How does a binder grip a surface where greasy side chains lie among charged ones and exposed backbone? That is the problem at this site on the Miro domain of human Mitochondrial Rho GTPase 1, where helices, a strand and loops meet. Burying nonpolar surface pays, but polar groups stripped of water need new partners.

The target sequence: KKDVRILLVGEPRVGKTSLIMSLVSEEFPEEVPPRAEEITIPADVTPERVPTHIVDYSEAEQSDEQLHQEISQANVICIVYAVNNKHSIDKVTSRWIPLINERTDKDSRLPLILVGNKSDLVEYSSMETILPIMNQYTEIETCVECSAKNLKNISELFYYAQKAVLH

The starting binder, a 120-residue nanobody: QVQLVESGGGLVQAGGSLRLSCAASGFTNSVRDMAWFRRAPGKEREFVAYIIGGGGITEYTDSVKGRFTISRDHAKNTVSLQMNSLRPEDTAVYYCAKLLYGGGFFSYYWGQGTRVTVSA

The predicted pose of the binder on its target:
């Protein structure tokens, strides 16, 4: 049986940990830890009967070596940016994709999902900025815009991440 | 106080239809991620259908695809299961379930169940 290990990465303060915590609490958290605990969805809870693990990376708590280990163990990686933060978007291509590709075998398939958090803070979509990136990198399976504050596309993100591994 | 209450079960002849309903209360987002399971006599509970997210992504176990439809009404905090073309093997107690998190993992909070009997 194949476990699904979902790793979330991204720049500080893009709301990555809040996004994870909003999944478990079904409301926007007032305070978040520096890193969310690993979340397990047991096999008997999923229709595919495949355990799923959601893993938060924290720059504040984890070394570069620990990050590289998590990348090597991941079955899918969600790269989180904030739609209202250009720096976090630039880091998708300048830091995260190169780092991940450096740590993965080109012959193996590791799906990536781009996650645009904080969509509630703007009146526009990041899609025009993201579409060229998606066209350049075939390993990017899809992009999902989310809001931890408004609980928008939270459950759907993890559904899509699981499907990227299993299909 | 959280609560899930199923209704709509009963006796029906093969080929017939039933609509089950599940009323949810006491949850922050009561019907966001909801499922139906069933337990046939002498068997373990098995997955039937779920509906997740605000966009309403649905999945079904193979034996009910095309016959059963899960739906929800956020205004009424209800989840429904429309069961068409019923077969004797669909006889079971049907449970509404809500996915909740605790102690590092997700698990289901279960309703009391509603009995469906399908006669030949």
């Amino acid at each position: 049986k194949k476990d699904v290990r979902i790793l979330l990465v991204g720049e500080p303060r893009v709301g990555k940990t809040s996004l994870i915590m909003s999944l478990v609490s079904e409301e926007f958290p007032e305070e978040v830890p520096p890193r969310a605990e690993e979340i397990t969805i047991p096999a008997d809870v999923t229709p595919e009967r495949v355990p799923t693990h959601i893993v938060d990376y924290s720059e504040a708590e984890q070394s570069d070596e620990q990050l590289h280990q998590e990348i090597s163990q991941a079955n899918v990686i969600c790269i989180v940016y904030a739609v209202n933060n250009k720096h976090s978007i630039d880091k998708v291509t300048s830091r995260w994709i190169p780092l991940i590709n450096e740590r993965t075998d080109k012959d193996s398939r590791l799906p990536l999902i781009l996650v645009g958090n904080k969509s509630d803070l703007v009146e526009y979509s990041s899609m025009e900025t993201i579409l060229p990136i998606m066209n350049q990198y075939t390993e990017i399976e899809t992009c999902v815009e989310c809001s931890a504050k408004n609980l928008k596309n939270i459950s759907e993100l993890f559904y899509y991440a699981q499907k990227a591994v299993l299909h | 106080q959280v609560q899930l209450v199923e209704s709509g079960g009963g006796l029906v002849q093969a080929g017939g239809s039933l609509r089950l309903s599940c009323a949810a209360s006491g949850f922050t987002n009561s019907v966001r991620d909801m499922a139906w399971f069933r337990r046939a006599p002498g068997k373990e509970r098995e997955f039937v259908a779920y509906i997740i997210g605000g966009g309403g992504i649905t999945e079904y176990t193979d034996s009910v695809k095309g016959r059963f439809t899960i739906s929800r009404d956020h205004a009424k905090n209800t989840v429904s299961l429309q069961m068409n073309s019923l077969r004797p093997e669909d006889t079971a107690v049907y449970y509404c379930a809500k996915l909740l998190y605790g102690g590092g993992f997700f698990s289901y909070y279960w309703g009391q169940g509603t009995r469906v009997t399908v006669s030949a």

All structures and binding outcomes here are computer predictions, not measurements. Numbering runs sequentially along each chain and follows no antibody scheme. Each round mutates the parent, the best binder so far.

Problem: Is the predicted effect of Tyr50→Ile + Ile52→Tyr + Tyr101→Met on affinity positive, negative, or null?

Solution: Strongly negative. In the parent, CDR2 residues Tyr50 and Ile52 rest on target Pro47 and Tyr159 respectively, while Tyr101 in CDR3 covers target Val24 and Ile39. The mutant cannot be placed reliably on the target, so its contacts cannot tell us which mutation is responsible. The parent stays.

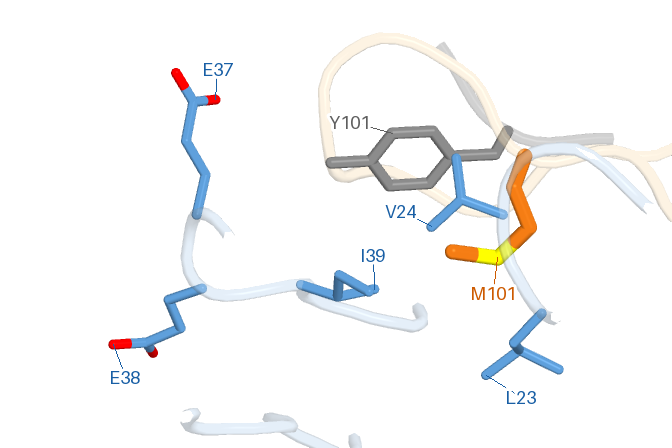
Tyr101→Met, with the old side chain in gray, the new in orange, and target residues including Val24, Glu37 and Ile39 in blue. Only one of the repeated predictions is pictured each time, with dashes for its possible hydrogen bonds; only those that persist from model to model count as bonds in the text.

Problem: If Thr28→Leu + Asp33→His + Glu59→Asp were made, would binding suffer?

Solution: Yes, predicted binding would suffer badly, and the set is dropped. In the parent's CDR1, Thr28 grazes target Glu26 and Glu27, and Asp33 hydrogen-bonds to target Ser155. Glu59 in CDR2 hydrogen-bonds to target Tyr159 and pairs with target Lys163. A shorter aspartate might not reach those partners, but with three mutations and no dependable structure, that is a guess.

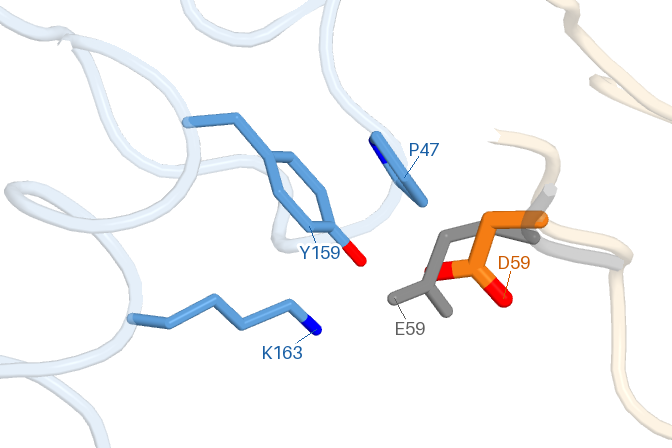
Glu59→Asp beside target Pro47, Tyr159 and Lys163.

Problem: Does Tyr108→Trp reduce the binder's affinity for the target?

Solution: No, predicted affinity seems to increase. Either ring at this CDR3 position lies against target Val45 and hydrogen-bonds to its backbone. The larger indole may cover the valine better while still supplying a donor. Elsewhere, binder Arg32 gains a hydrogen bond to target Ser155, and binder Leu99 leaves Val45. Trp108 is carried forward.

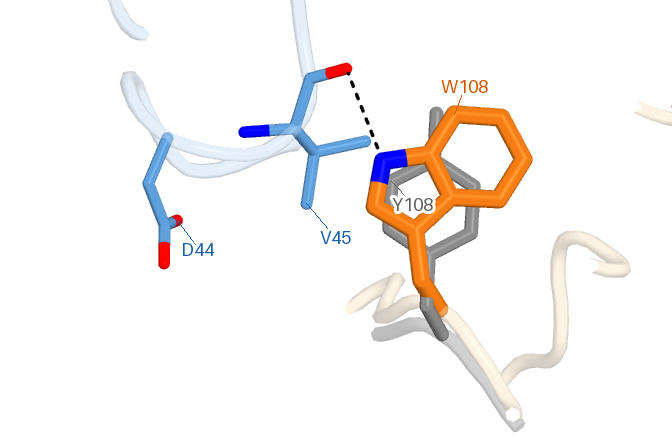
Tyr108→Trp beside target Asp44 and Val45.

Problem: Which bin fits Thr28→Arg: stronger binder, weaker binder, or no change?

Solution: No real change is predicted. Where threonine only brushes the target, arginine leans on target Glu27 and forms a salt bridge with it. However, binder Arg32 loses its salt bridge to target Glu26 as the CDR1 hydrogen bonds rearrange. The gain and loss may cancel, and the parent keeps Thr28.

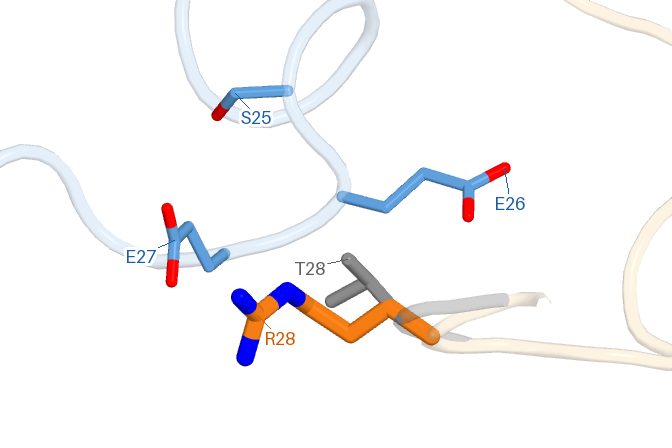
Thr28→Arg beside target Ser25, Glu26 and Glu27.

Problem: Is the computed effect of Gly53→Asn + Gly54→Arg + Tyr101→Ile on affinity positive, negative, or null?

Solution: Negative, by a wide margin. The parent's CDR2 glycines lie by target Glu156, which hydrogen-bonds to the backbone of binder Gly54, and binder Tyr101 covers target Val24 and Ile39. Added side chains could crowd the turn, or the ring could be missed. No trustworthy complex emerges to separate these possibilities, and the parent stands.

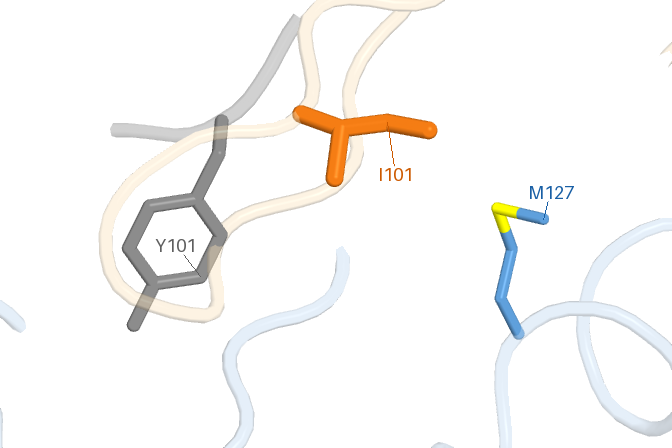
Tyr101→Ile near target Met127, with the old binder superimposed on the new pose.

Problem: If Phe105→Arg were made, would binding suffer?

Solution: No, it is expected to hold steady. This CDR3 residue lies across target Thr40 and Pro42 before and after, so arginine's hydrocarbon stem apparently substitutes for the ring. CDR1 contacts also shift, with binder Arg32 letting go of target Glu26. The mutation is not adopted in this round.

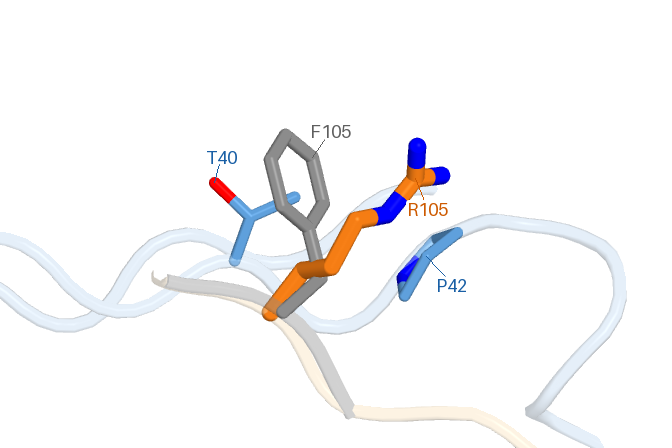
Phe105→Arg beside target Thr40 and Pro42.

Problem: Does Tyr50→Phe + Phe105→Arg + Ser107→Tyr reduce affinity?

Solution: No, modelled affinity seems to increase, and all three join the parent. Without its hydroxyl, binder residue 50 keeps its contact with target Pro47 and also meets target Tyr159. In CDR3, Arg105 stays on target Thr40 and Pro42, and Tyr107, like the serine, only skims target Val45. The added packing by Phe50 is a plausible cause, since Arg105 alone is neutral, but neither Phe50 nor Tyr107 is tested separately.

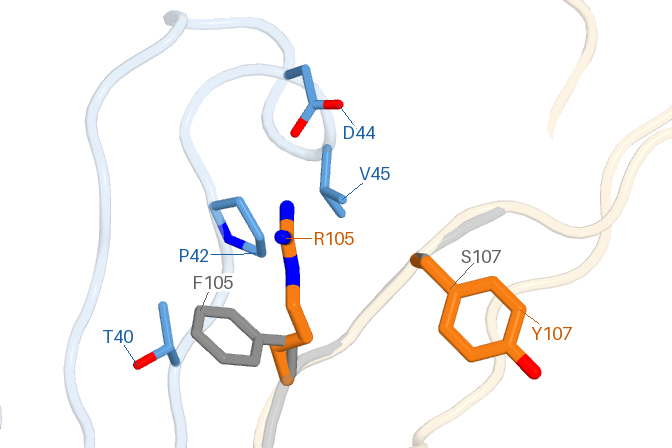
Phe105→Arg + Ser107→Tyr beside target Thr40, Pro42, Asp44 and Val45.

Problem: Where would you sort Glu59→Phe: stronger binder, weaker binder, or no change?

Solution: Weaker binder, as computed. The new ring touches target Pro47 and Lys163 and removes a negative charge close to target Glu48. It also forfeits the salt bridge to Lys163 and the hydrogen bond to target Tyr159, while binder Phe47 and Ile57 lose some packing. The polar pairings appear to be worth more than the ring offers, so Glu59 stays.

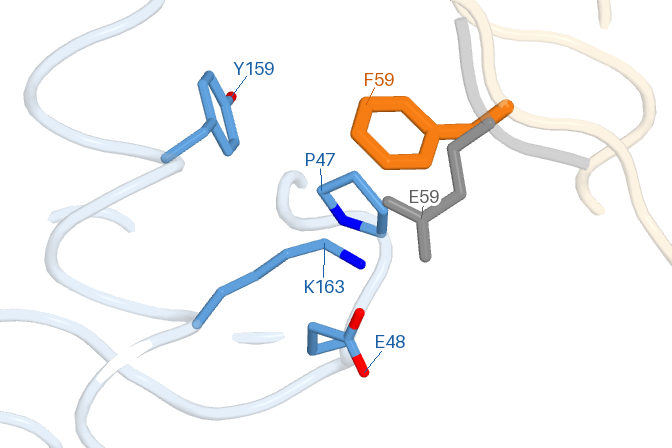
Glu59→Phe beside target Pro47, Glu48, Tyr159 and Lys163.

Problem: Is the predicted effect of Asn29→Phe on affinity positive, negative, or null?

Solution: Negative. Asn29 in CDR1 sits against target Glu26, whereas phenylalanine finds no lasting partner. Binder Thr28 and Val31 meet Glu26 instead, and farther away binder Phe50 loses target Tyr159. A bulky nonpolar ring probably suits this acidic edge poorly and shifts how the binder sits. Asn29 is retained.

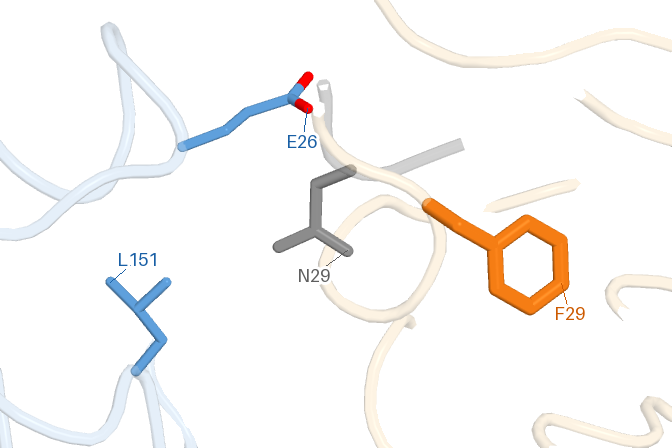
Asn29→Phe with target Glu26 and Leu151.

Problem: If Gly54→Ser were made, would binding suffer?

Solution: No, predicted binding would actually improve slightly. Glycine offers target Glu156 only its backbone. Serine keeps that hydrogen bond, uses its hydroxyl to bond with Glu156 and the backbone of target Asn153, and nestles against target Lys152. A small polar group seems to suit this junction of loop and helix. Ser54 enters the parent.

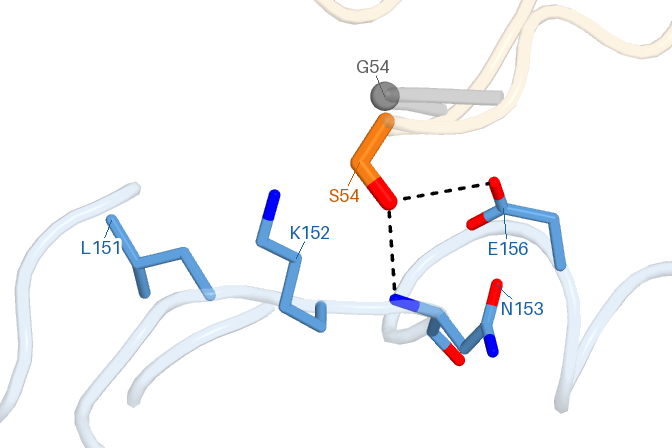
Gly54→Ser beside target Leu151, Lys152, Asn153 and Glu156.

Problem: Does Ser54→Asn reduce affinity?

Solution: No, computed affinity seems steady. Asparagine preserves the main-chain bond to target Glu156 but trades serine's other contacts for a hydrogen bond to the backbone of target Leu151. Binder Thr28 also picks up target Glu26. Either small polar side chain can apparently find a partner in this target loop, and the parent keeps serine.

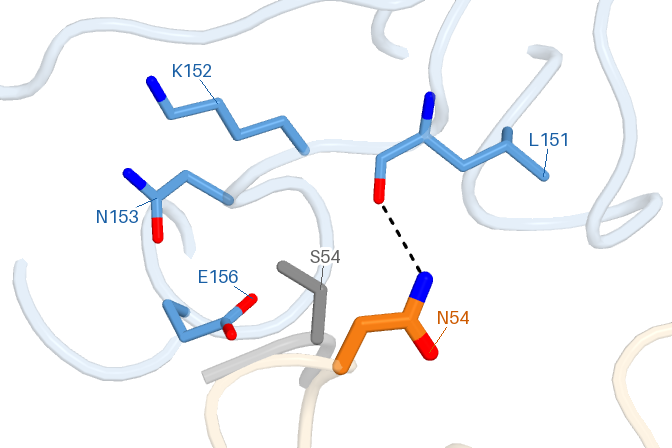
Ser54→Asn beside target Leu151, Lys152, Asn153 and Glu156.

Problem: Which bin takes Arg32→Gln + Asp33→Leu + Tyr101→Asn: stronger binder, weaker binder, or no change?

Solution: A much weaker binder is predicted, and the set is discarded. The parent's Arg32 pairs with target Glu26, bonds to the target backbone at Ser22 and Leu23, and joins binder Asp33 in bonding to target Ser155. Its Tyr101 covers target Val24 and Ile39 and bonds to target Glu37. All of this is put at risk together, and the mutant's placement is too uncertain to show which loss matters.

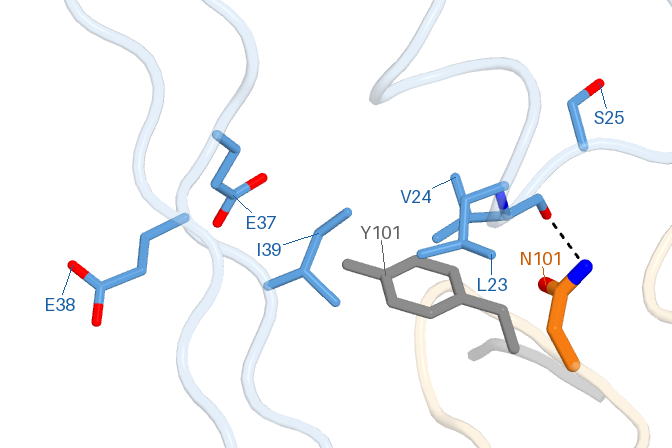
Tyr101→Asn with target residues including Val24, Glu37 and Ile39.

Problem: Is the modelled effect of Arg105→Tyr on affinity positive, negative, or null?

Solution: Essentially null, so Arg105 remains. Tyrosine lies on target Thr40 and Pro42 just as arginine and phenylalanine do, with small contact changes in CDR1 and CDR2. The position seems to need some hydrocarbon surface while caring little about charge or aromaticity.

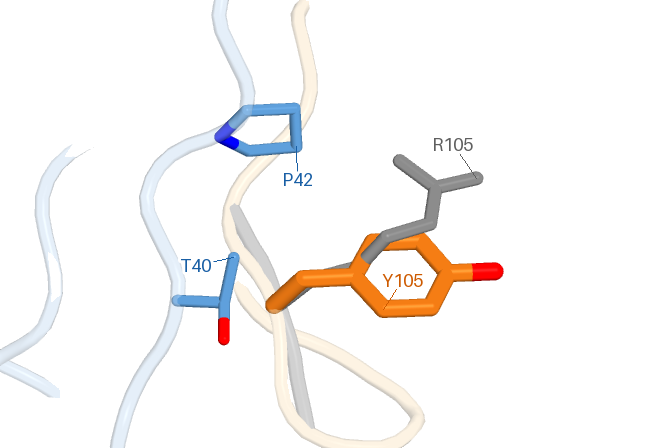
Arg105→Tyr beside target Thr40 and Pro42.

Problem: If Ile52→Val were made, would binding suffer?

Solution: Yes, predicted binding would suffer severely. Isoleucine rests on target Tyr159; valine, one carbon smaller, touches target Ser155 and Glu156 as well. Meanwhile binder Asp33 loses its hydrogen bond to Ser155, and binder Phe50 comes off Tyr159. The binder may resettle around the smaller residue at its neighbors' expense, though the contacts do not fully explain so large a drop. Ile52 stays.

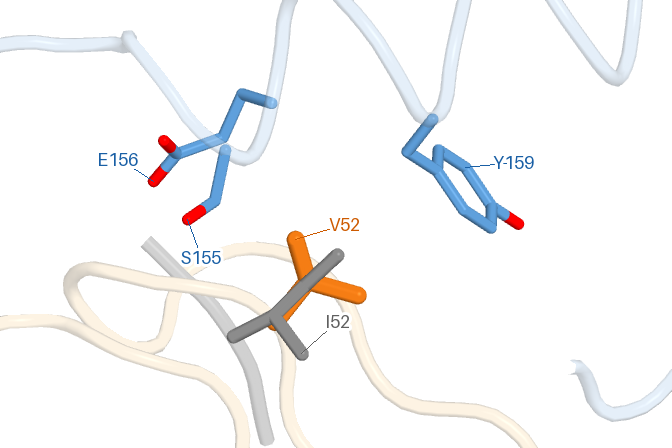
Ile52→Val beside target Ser155, Glu156 and Tyr159.

Problem: Does Tyr101→Met, on its own, reduce affinity?

Solution: Yes, predicted affinity seems to decrease sharply, and tyrosine is kept. Methionine still reaches target Val24 but gives up target Ile39 and the hydrogen bond to target Glu37. A broad ring tipped with a hydroxyl probably serves both the greasy patch and its acidic rim. Losing it could contribute to the earlier failures involving position 101, without clearing the accompanying mutations.

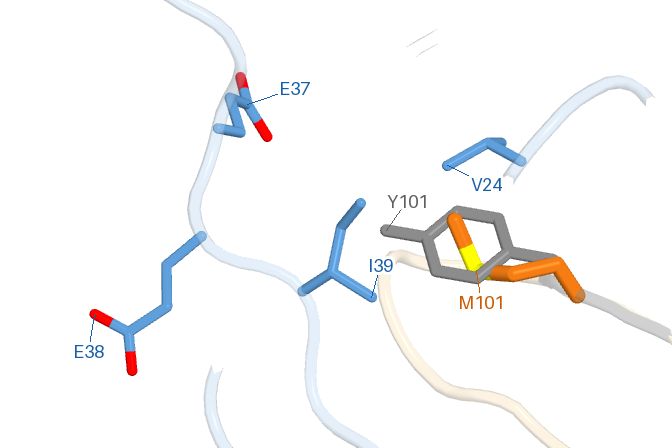
Tyr101→Met with target Val24, Glu37, Glu38 and Ile39.

Problem: How would you sort Phe106→Trp: stronger binder, weaker binder, or no change?

Solution: A far weaker binder, by prediction. Both rings at this CDR3 position contact target Leu23, Val24, Ile39 and Ile41, and both residues pair backbone to backbone with target Thr40. With tryptophan, however, binder Gly104 loses its own backbone bond to Thr40, and binder Arg105 leaves Thr40 and forms a salt bridge with target Asp44. The larger ring may pry the loop from the target strand. Phe106 is retained.

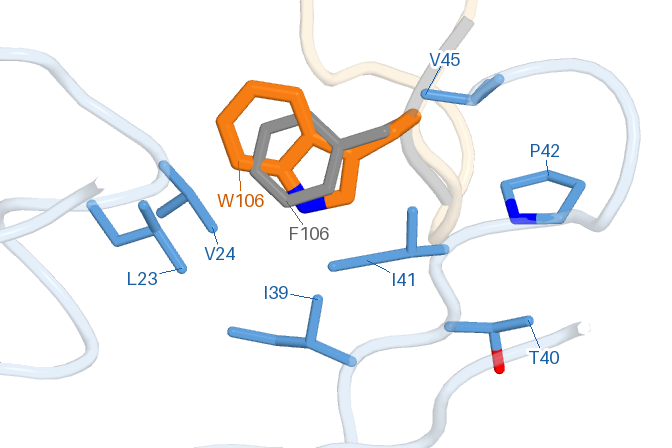
Phe106→Trp among target residues including Leu23, Val24, Ile39, Thr40 and Ile41.

The best design overall carries Tyr50→Phe + Gly54→Ser + Phe105→Arg + Ser107→Tyr + Tyr108→Trp. It is predicted to bind far better than the starting nanobody, and its interface is modelled with confidence.

Its sequence: QVQLVESGGGLVQAGGSLRLSCAASGFTNSVRDMAWFRRAPGKEREFVAFIIGSGGITEYTDSVKGRFTISRDHAKNTVSLQMNSLRPEDTAVYYCAKLLYGGGRFYWYWGQGTRVTVSA

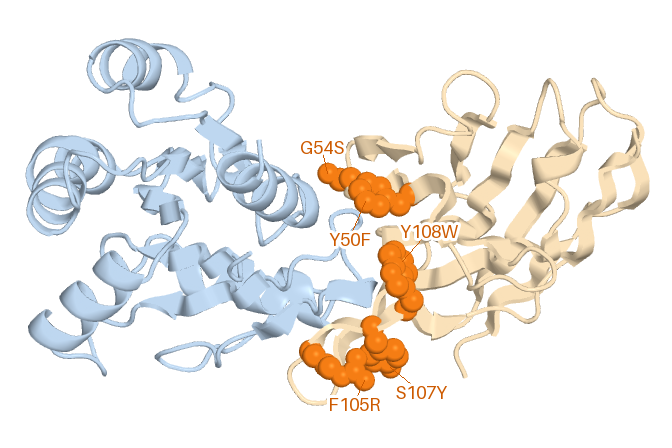
The whole final complex, with the target in pale blue, the binder in pale orange, and side chains that differ from the start as orange spheres.

What does this target want from a binder? Along the target strand, the predictions favor a CDR3 whose backbone at Gly104 and Phe106 pairs with target Thr40. Phenylalanine at 106 fits the nonpolar pocket, tyrosine at 101 spans target Val24, Ile39 and Glu37, and tryptophan at 108 outdoes tyrosine against target Val45. Binder position 105 accepts phenylalanine, arginine or tyrosine.

Along the helix bearing target Tyr159, the predictions favor nonpolar packing from binder Ile52, with Ile57 and probably Phe50 in support. Polar residues border that patch: glutamate at binder position 59 for target Lys163, and serine or asparagine at 54 for the nearby target loop. Binder Arg32 and Lys98 meet the charge of target Glu26, although neither is tested alone.

The predictions argue against enlarging binder Phe106, shortening Ile52, removing the ring and hydroxyl of Tyr101, or putting phenylalanine in place of Asn29 or Glu59. Above all, they favor judging a new contact together with what it displaces, since a side chain can touch more of the target while the design as a whole fares worse.